# Designing a minibinder for methylated-DNA–protein-cysteine methyltransferase

The target is methylated-DNA–protein-cysteine methyltransferase.

Target sequence: MKSIFFYETSIGKIGIAEEGNAITNLYFHGEDVPEDAVVNETELLKEAGRQLQEYLAGERKEFDLPLSPVGTEFMQRVWDALCEIPYGETRCYQEIAQRIGNPKASRAVGLANNRNPIPIYIPCHRIIGKNGKLTGFRSGLGLKERLLELEEQHKDL

Starting binder sequence: MTRRQRRELRRLQRRYDELEAIEDVLIEMVKRNGTNLEIWRALERTINKIQRVYNRLERLMEEIRRQ

Folding the sequences together gives this model.
């Protein structure tokens, strides 16, 4: 059974879902939530919400939460590699493809990045285009730029 | 470059191009129906094949360069 709860944040109303004592999804404002999720603020969701608010305030640089994103083994390797990107840093798709041992997979890496079910906690916003251009982000390029600016402003504090 | 190396190079390049064309189709299918895991698995198999052919191409090109 999947539990979901909603938190009012500086980037809008955010849904966070968990199942089996691990976070499975984050939903941005306006995104469809699964019909089978039950609204229930578990202790894990409370903690996830607290860490999210701390991150958005620039007070938290790393998350300490159990994550269980659903996807293929390739997708999970990509998402694991995203989690290795330090706060305030960025990588390009080719670097991630190289990191997971499949240098020719950069397009598939981009697709997996866009399919990240737990944005922010899995930092898909930290991938940028090879020439420094912002590219695809599930909730729009404006939010991606805002998250990157937040991290740039606080990386040395 | 030997005659055999030239034939193998052409063979690998044709295979690489074919696999990239397949990848292009699968990428578009994922974009349209990204929840279908069978399409994702087909894409994953294709990128693994591309990597293997690419690795063979690189080894052959290095072999040729050292002659």
């Amino acid at each position: 059974m999947k539990s979901i709860f909603f938190y009012e944040t500086s980037i809008g109303k955010i849904g966070i879902a968990e199942e089996g004592n691990a976070i499975t999804n984050l939903y941005f404002h306006g995104e469809d939530v699964p019909e089978d999720a039950v609204v229930n603020e578990t202790e894990l969701l409370k903690e996830a919400g607290r860490q999210l608010q701390e991150y958005l305030a620039g007070e938290r640089k790393e998350f300490d939460l159990p994550l269980s994103p659903v996807g293929t083994e390739f997708m999970q390797r990509v998402w694991d590699a995203l989690c290795e990107i330090p706060y305030g840093e960025t990588r390009c798709y080719q670097e991630i493809a190289q990191r997971i041992g499949n240098p020719k997979a950069s397009r598939a890496v981009g697709l997996a990045n866009n399919r990240n079910p737990i944005p922010i906690y899995i930092p898909c916003h930290r991938i940028i285009g090879k020439n420094g251009k912002l590219t695809g982000f599930r909730s729009g390029l404006g939010l991606k730029e805002r998250l990157l600016e937040l991290e740039e402003q606080h990386k040395d504090l | 470059m030997t005659r055999r190396q030239r034939r193998e190079l052409r063979r690998l390049q044709r295979r690489y191009d074919e696999l990239e064309a397949i990848e292009d189709v699968l990428i578009e299918m994922v974009k349209r129906n990204g929840t279908n895991l069978e399409i994702w698995r087909a894409l994953e198999r294709t990128i693994n094949k591309i990597q293997r052919v690419y690795n063979r191409l690189e080894r052959l090109m290095e072999e040729i360069r050292r002659q």

All structures and outcomes here come from computed predictions, not from measured affinities.

## The binder's two helices

Round 1 changes the binder's aspartate 24 to tyrosine, lysine 31 to methionine and tryptophan 40 to valine. The variant scores below the starting design. Neither sequence settles into a reliable position on the target, so contacts cannot explain the difference. The start remains the running best.

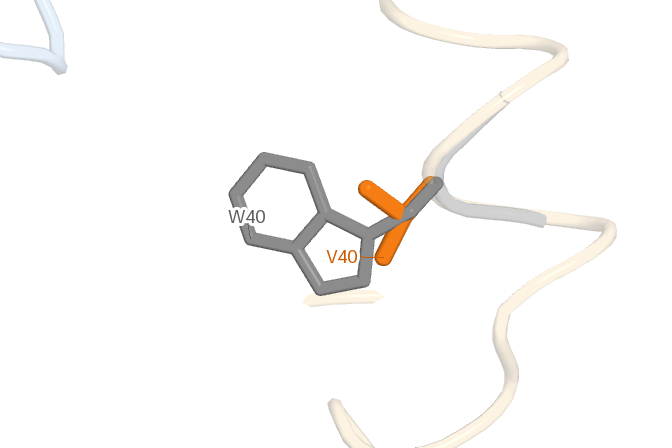
Tryptophan 40 to valine, with the old binder overlaid on the new pose, the old side chain gray and the new one orange; target residues, blue in the close-ups, are too distant to appear here. The close-ups each come from a single predicted structure, whose polar contacts are dashed; the description keeps to bonds found in a majority of the models.

Round 2 makes two mutations in helix 2, glutamate 44 to aspartate and glutamine 51 to asparagine. Computed binding goes up sharply, and both are carried forward. A defined interface now appears. Asp44 hydrogen-bonds to the target's Thr72 and the backbone of Phe74, and lies against both residues. Asn51 hydrogen-bonds to the backbone of target Gly101 and rests on Asn102. Each side chain is one carbon shorter than before, which may suit a close approach to the target's backbone, but this round cannot divide the credit.

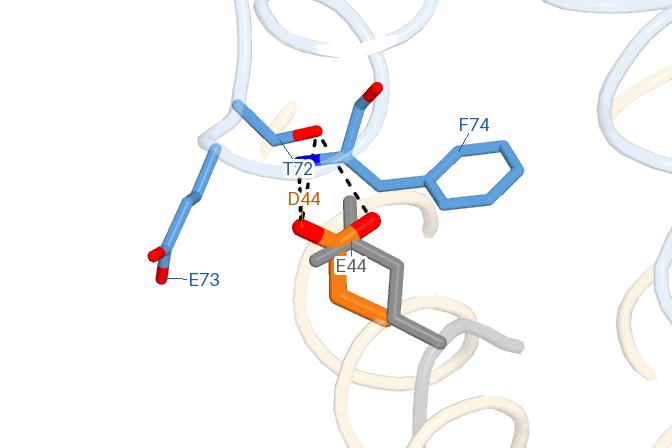
Glutamate 44 to aspartate, beside target Thr72, Glu73 and Phe74.

## The start of helix 2

In round 3, tryptophan 40 to tyrosine makes the design far less likely to bind, by the model. Trp40 lies across the target's Phe74, Met75, Leu111 and Ala112, whereas the tyrosine variant has no dependable pose. Tyrosine is aromatic too, but its smaller ring and polar hydroxyl probably cover this nonpolar patch less well.

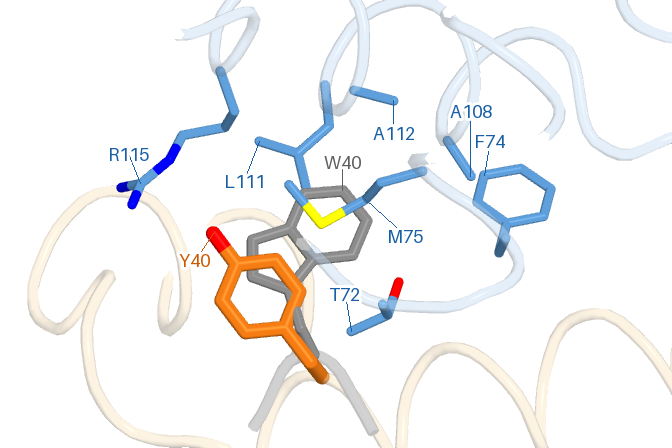
Tryptophan 40 to tyrosine, with target residues including Phe74, Met75, Leu111 and Ala112.

Round 4 combines tryptophan 40 to valine, arginine 41 to glutamate and leucine 43 to phenylalanine. It scores far below the running best, and the model can no longer place the binder with confidence. Arg41 only grazes target Thr72, and Leu43 has no consistent contact. Losing the tryptophan is therefore the likeliest cause, though it is not isolated here.

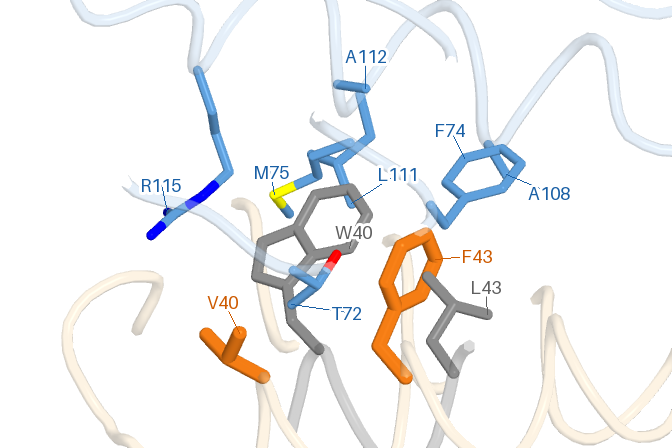
Tryptophan 40 to valine and leucine 43 to phenylalanine, near target Phe74, Met75, Ala108 and Leu111.

## The loop and the middle of the helices

Round 5 changes glycine 34 to methionine, isoleucine 47 to valine and tyrosine 54 to asparagine. Computed binding goes up, and all three join the running best. In the binder's loop, Met34 keeps the backbone hydrogen bond to target Arg115 and adds side-chain packing against Leu111, Asn114 and Arg115. Trp40 also gains contact with Arg115. Val47 stays on target Phe74 but leaves Ala108, while Asn54 stays on Lys104 but leaves Pro103. The added loop packing may help, but any of the three mutations could be responsible.

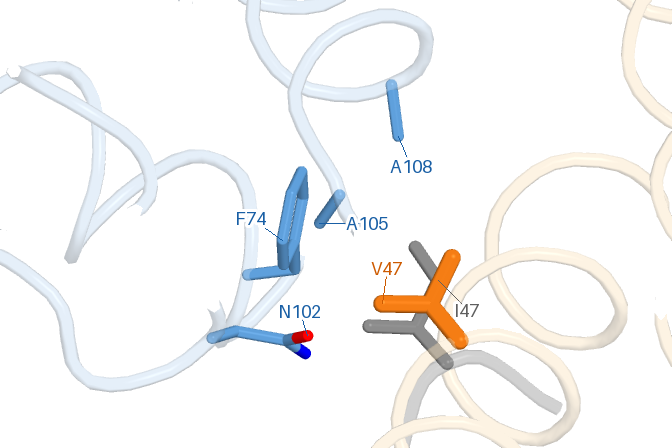
Isoleucine 47 to valine, among target Phe74, Asn102, Ala105 and Ala108.

With isoleucine 27 to arginine and valine 47 to phenylalanine, round 6 falls far below the running best. Ile27, on helix 1, packs against target Arg107 and Leu111, and Val47 against Phe74, but the variant has no reliable placement. Arginine could be repelled by Arg107, phenylalanine could be too bulky for its site, or both.

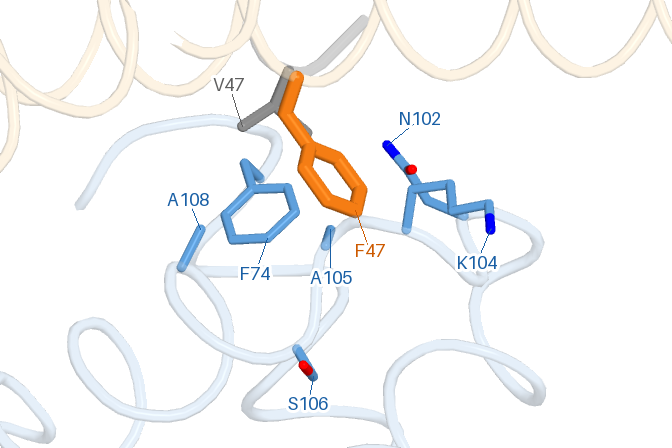
Valine 47 to phenylalanine, overlaid on the earlier pose near target Phe74, Asn102, Ala105 and Ala108.

Round 7 tries isoleucine 27 to methionine, leucine 43 to methionine and aspartate 44 to glutamine. Computed binding drops steeply, and the pose becomes uncertain. Leu43 only brushes target Ala108 and Leu111, so Ile27's packing and Asp44's hydrogen bonds seem the larger losses. Glutamine is longer than aspartate and uncharged, and may fit poorly beside target Thr72.

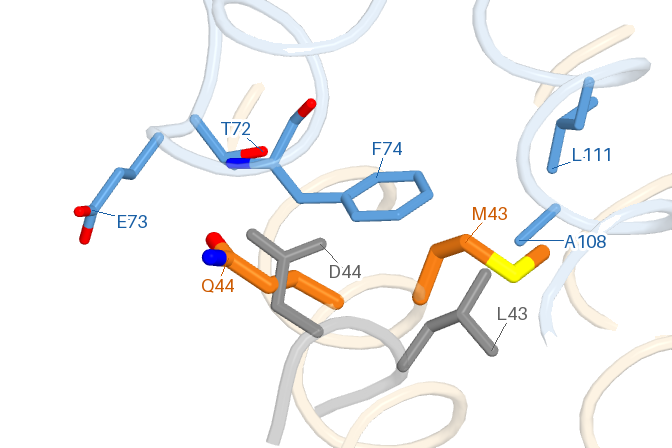
Aspartate 44 to glutamine and leucine 43 to methionine, with target Thr72, Glu73, Phe74, Ala108 and Leu111.

Round 8 changes leucine 26 to valine, and the design is more likely to bind, by the model. It becomes the running best. Neither residue at this helix 1 position touches the target consistently, so the effect appears indirect, perhaps a shift in how the helices sit together. Leu43 now packs on target Ala108, Val47 reaches Ala105, and Asp44 adds a hydrogen bond to the backbone of Glu73. Met34 loses its contact with Leu111.

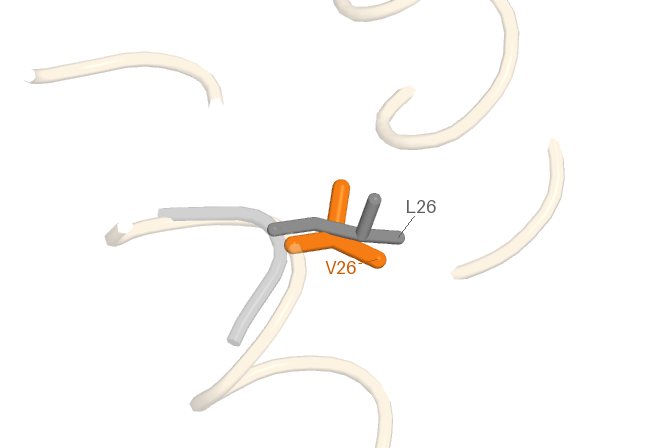
Leucine 26 to valine, with no target residue near enough to draw.

## Along helix 2

In round 9, asparagine 54 to leucine sends computed binding far down. Both side chains lie against target Lys104, but the backbone hydrogen bond from Val47 to target Asn102 disappears. Leucine may suit this charged neighbor poorly, since both asparagine and the earlier tyrosine offer a polar group. Even so, the contacts do not fully explain so large a fall.

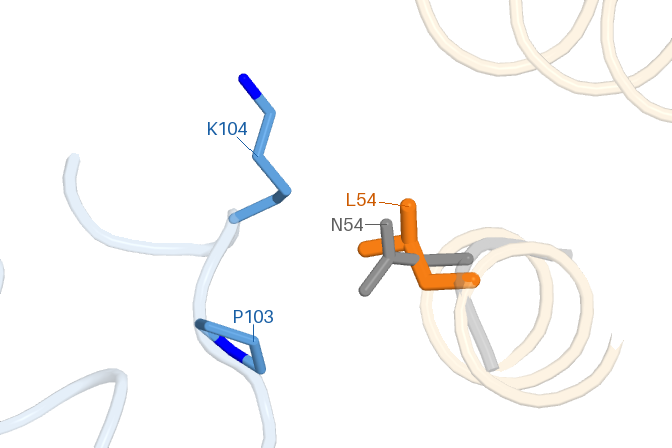
Asparagine 54 to leucine, beside target Pro103 and Lys104.

Round 10 changes asparagine 51 to glutamine, restoring the starting residue, and scores below the running best. Gln51 touches target Asn102 and Pro103 but lacks the hydrogen bond to Gly101's backbone. Val47's bond to Asn102 goes too. The amide group is the same, so side-chain length is probably what matters. A pose survives, which suggests that Asn51 is only part of what holds this design in place.

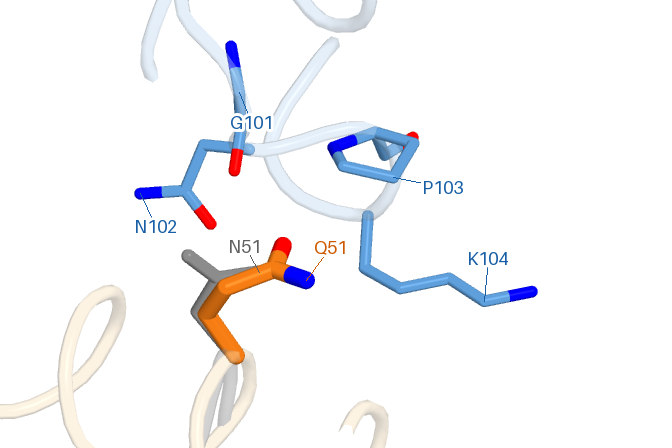
Asparagine 51 to glutamine, along target Gly101, Asn102, Pro103 and Lys104.

Aspartate 44 to phenylalanine, in round 11, leaves the design far less likely to bind, by the model. Asp44 hydrogen-bonds to target Thr72 and to the backbone of Glu73 and Phe74. A phenyl ring cannot replace those bonds, and no convincing pose remains. Together with the glutamate and glutamine variants, this suggests a need for a short hydrogen-bond acceptor.

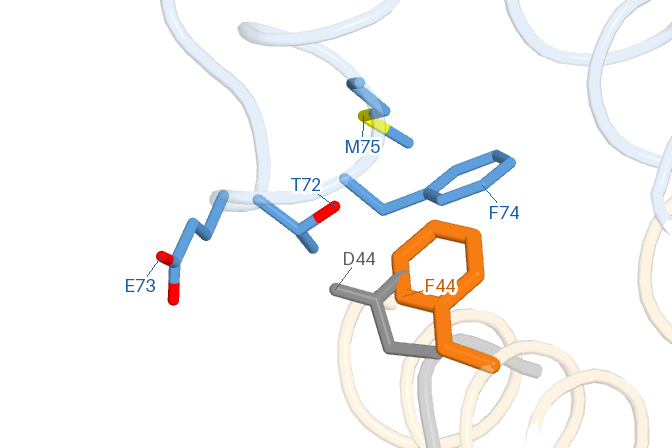
Aspartate 44 to phenylalanine, with target Thr72, Glu73, Phe74 and Met75.

Round 12 pairs tyrosine 16 to phenylalanine with asparagine 51 to phenylalanine. The pair scores well below the running best, a large loss. Phe16, on helix 1, still rests on target Lys104. Phe51 covers target Gly101 and Asn102 without the hydrogen bond, and Val47 loses contact with Ala105. This fits round 10, although removing Tyr16's hydroxyl may also contribute.

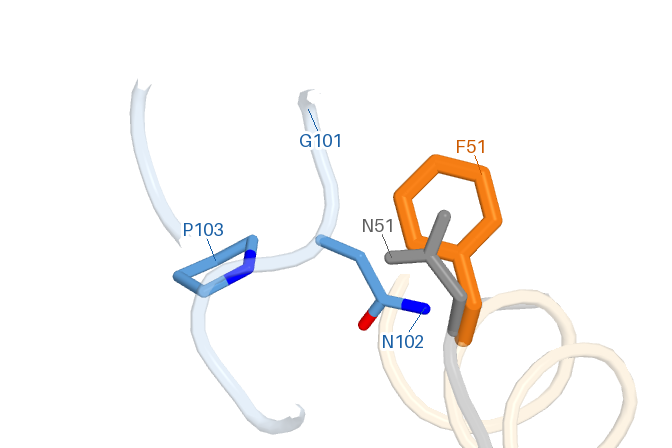
Asparagine 51 to phenylalanine, against target Gly101, Asn102 and Pro103.

## Around the turn and across both helices

Round 13 changes valine 30 to alanine, lysine 31 to leucine and threonine 35 to valine. Computed binding goes down by a large margin. Ala30 barely reaches target Leu111, which Val30 packs against. Leu31 keeps the lysine's contact with Leu111, and loop position 35 only skims target Arg115 either way. Thinner cover over Leu111 is a plausible cause, but these modest changes explain the drop only in part.

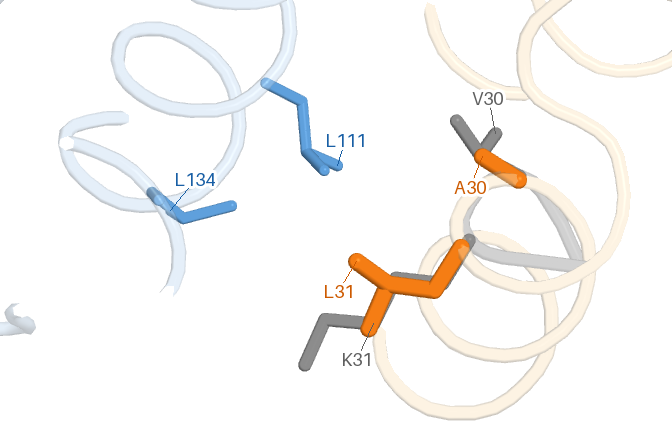
Lysine 31 to leucine and valine 30 to alanine, near target Leu111 and Leu134.

Round 14, arginine 41 to glycine, scores about level with the running best, which keeps its arginine. Either residue just grazes target Thr72, so this side chain seems to contribute little. That also makes position 41 a less likely culprit in round 4.

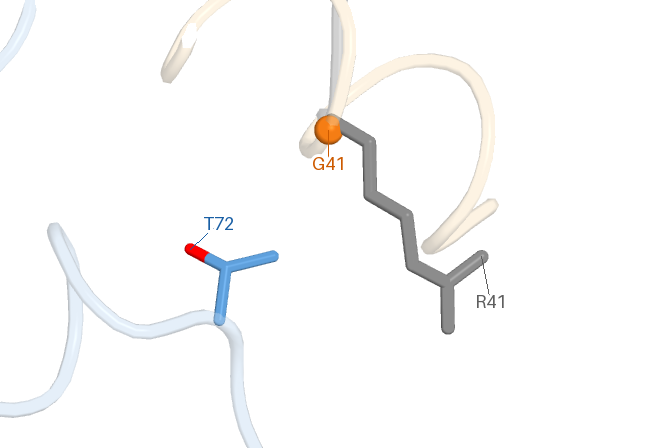
Arginine 41 to glycine, next to target Thr72.

Round 15 brings aspartate 24 to tyrosine, isoleucine 27 to aspartate and tryptophan 40 to methionine. By the model, binding becomes far less likely, and the binder has no settled position. Asp24's salt bridge to target Arg107 is gone, along with Ile27's packing on Arg107 and Leu111 and Trp40's on Met75, Leu111, Ala112 and Arg115. Any of these losses could matter.

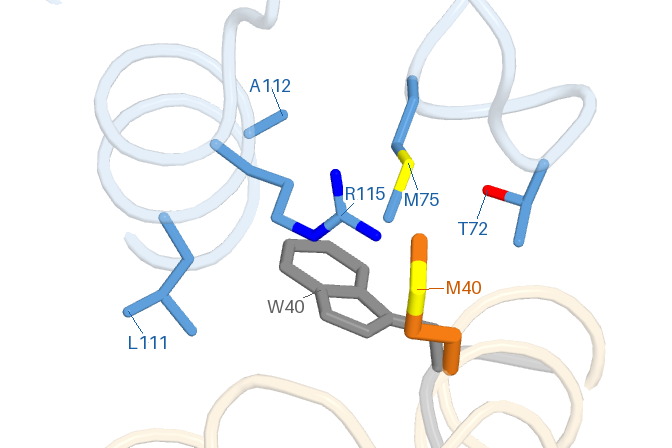
Tryptophan 40 to methionine, overlaid on the earlier pose near target Met75, Leu111, Ala112 and Arg115.

Round 16 changes arginine 41 to tyrosine, valine 47 to isoleucine and asparagine 54 to serine, and scores far below the running best. Tyr41 gains packing on target Thr72. Ile47 touches Phe74, Asn102 and Ala105 but lacks the backbone bond to Asn102, and Ser54 hardly reaches Lys104. Asp44 also loses its bond to Glu73, and Asn51 its packing on Asn102. Helix 2 may sit less snugly, though no single mutation can be blamed.

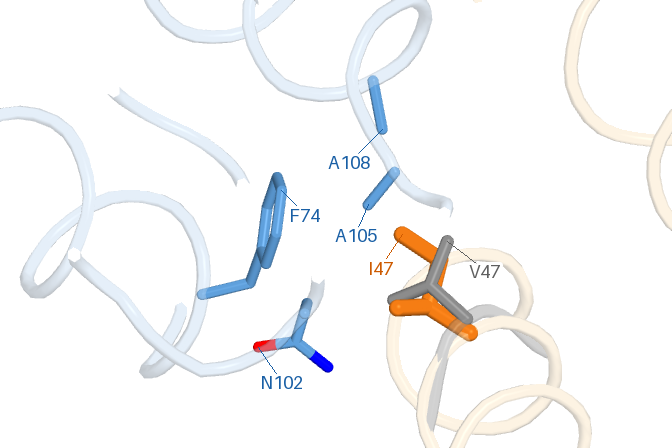
Valine 47 to isoleucine, among target Phe74, Asn102, Ala105 and Ala108.

## The whole interface

The best design overall comes from round 8. It carries Val26, Met34, Asp44, Val47, Asn51 and Asn54, scores far above the start, and has a confidently predicted interface.

Final sequence: MTRRQRRELRRLQRRYDELEAIEDVVIEMVKRNMTNLEIWRALDRTVNKINRVNNRLERLMEEIRRQ

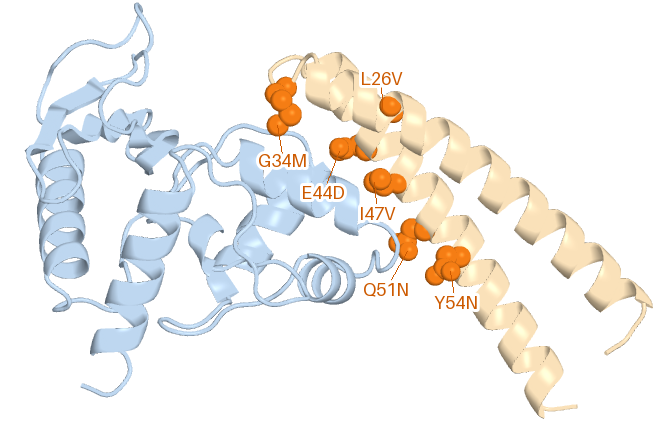
The final complex, with the target pale blue, the binder pale orange and side chains that differ from the start as orange spheres.

The predictions favor a broad nonpolar contact flanked by short polar side chains. Binder position 40 needs the large ring of tryptophan over target Met75, Leu111, Ala112 and Arg115. Position 44 prefers aspartate against the target's Thr72 to Phe74, and position 51 prefers asparagine, which bonds to the backbone of Gly101. Asparagine also does better than leucine at position 54, beside Lys104, and valine does better than leucine at position 26, away from the target.

Other features of the best model are tested only in combination, or not at all. A compact Val47 fits against target Phe74 and Ala105, with Leu43 on Ala108. Ile27, Val30 and Lys31 cover Leu111, and Met34 meets Arg115. Glu23 and Asp24 form salt bridges with target Arg107, Asn48 hydrogen-bonds to Arg77, and Tyr16 and Ile50 lie against Lys104.

The predictions argue against shrinking Trp40, lengthening the side chains at 44 or 51, or trading their hydrogen bonds for aromatic bulk. Less certainly, they disfavor charge at 27 and a large ring at 47. Position 41 appears able to give up its side chain at little cost.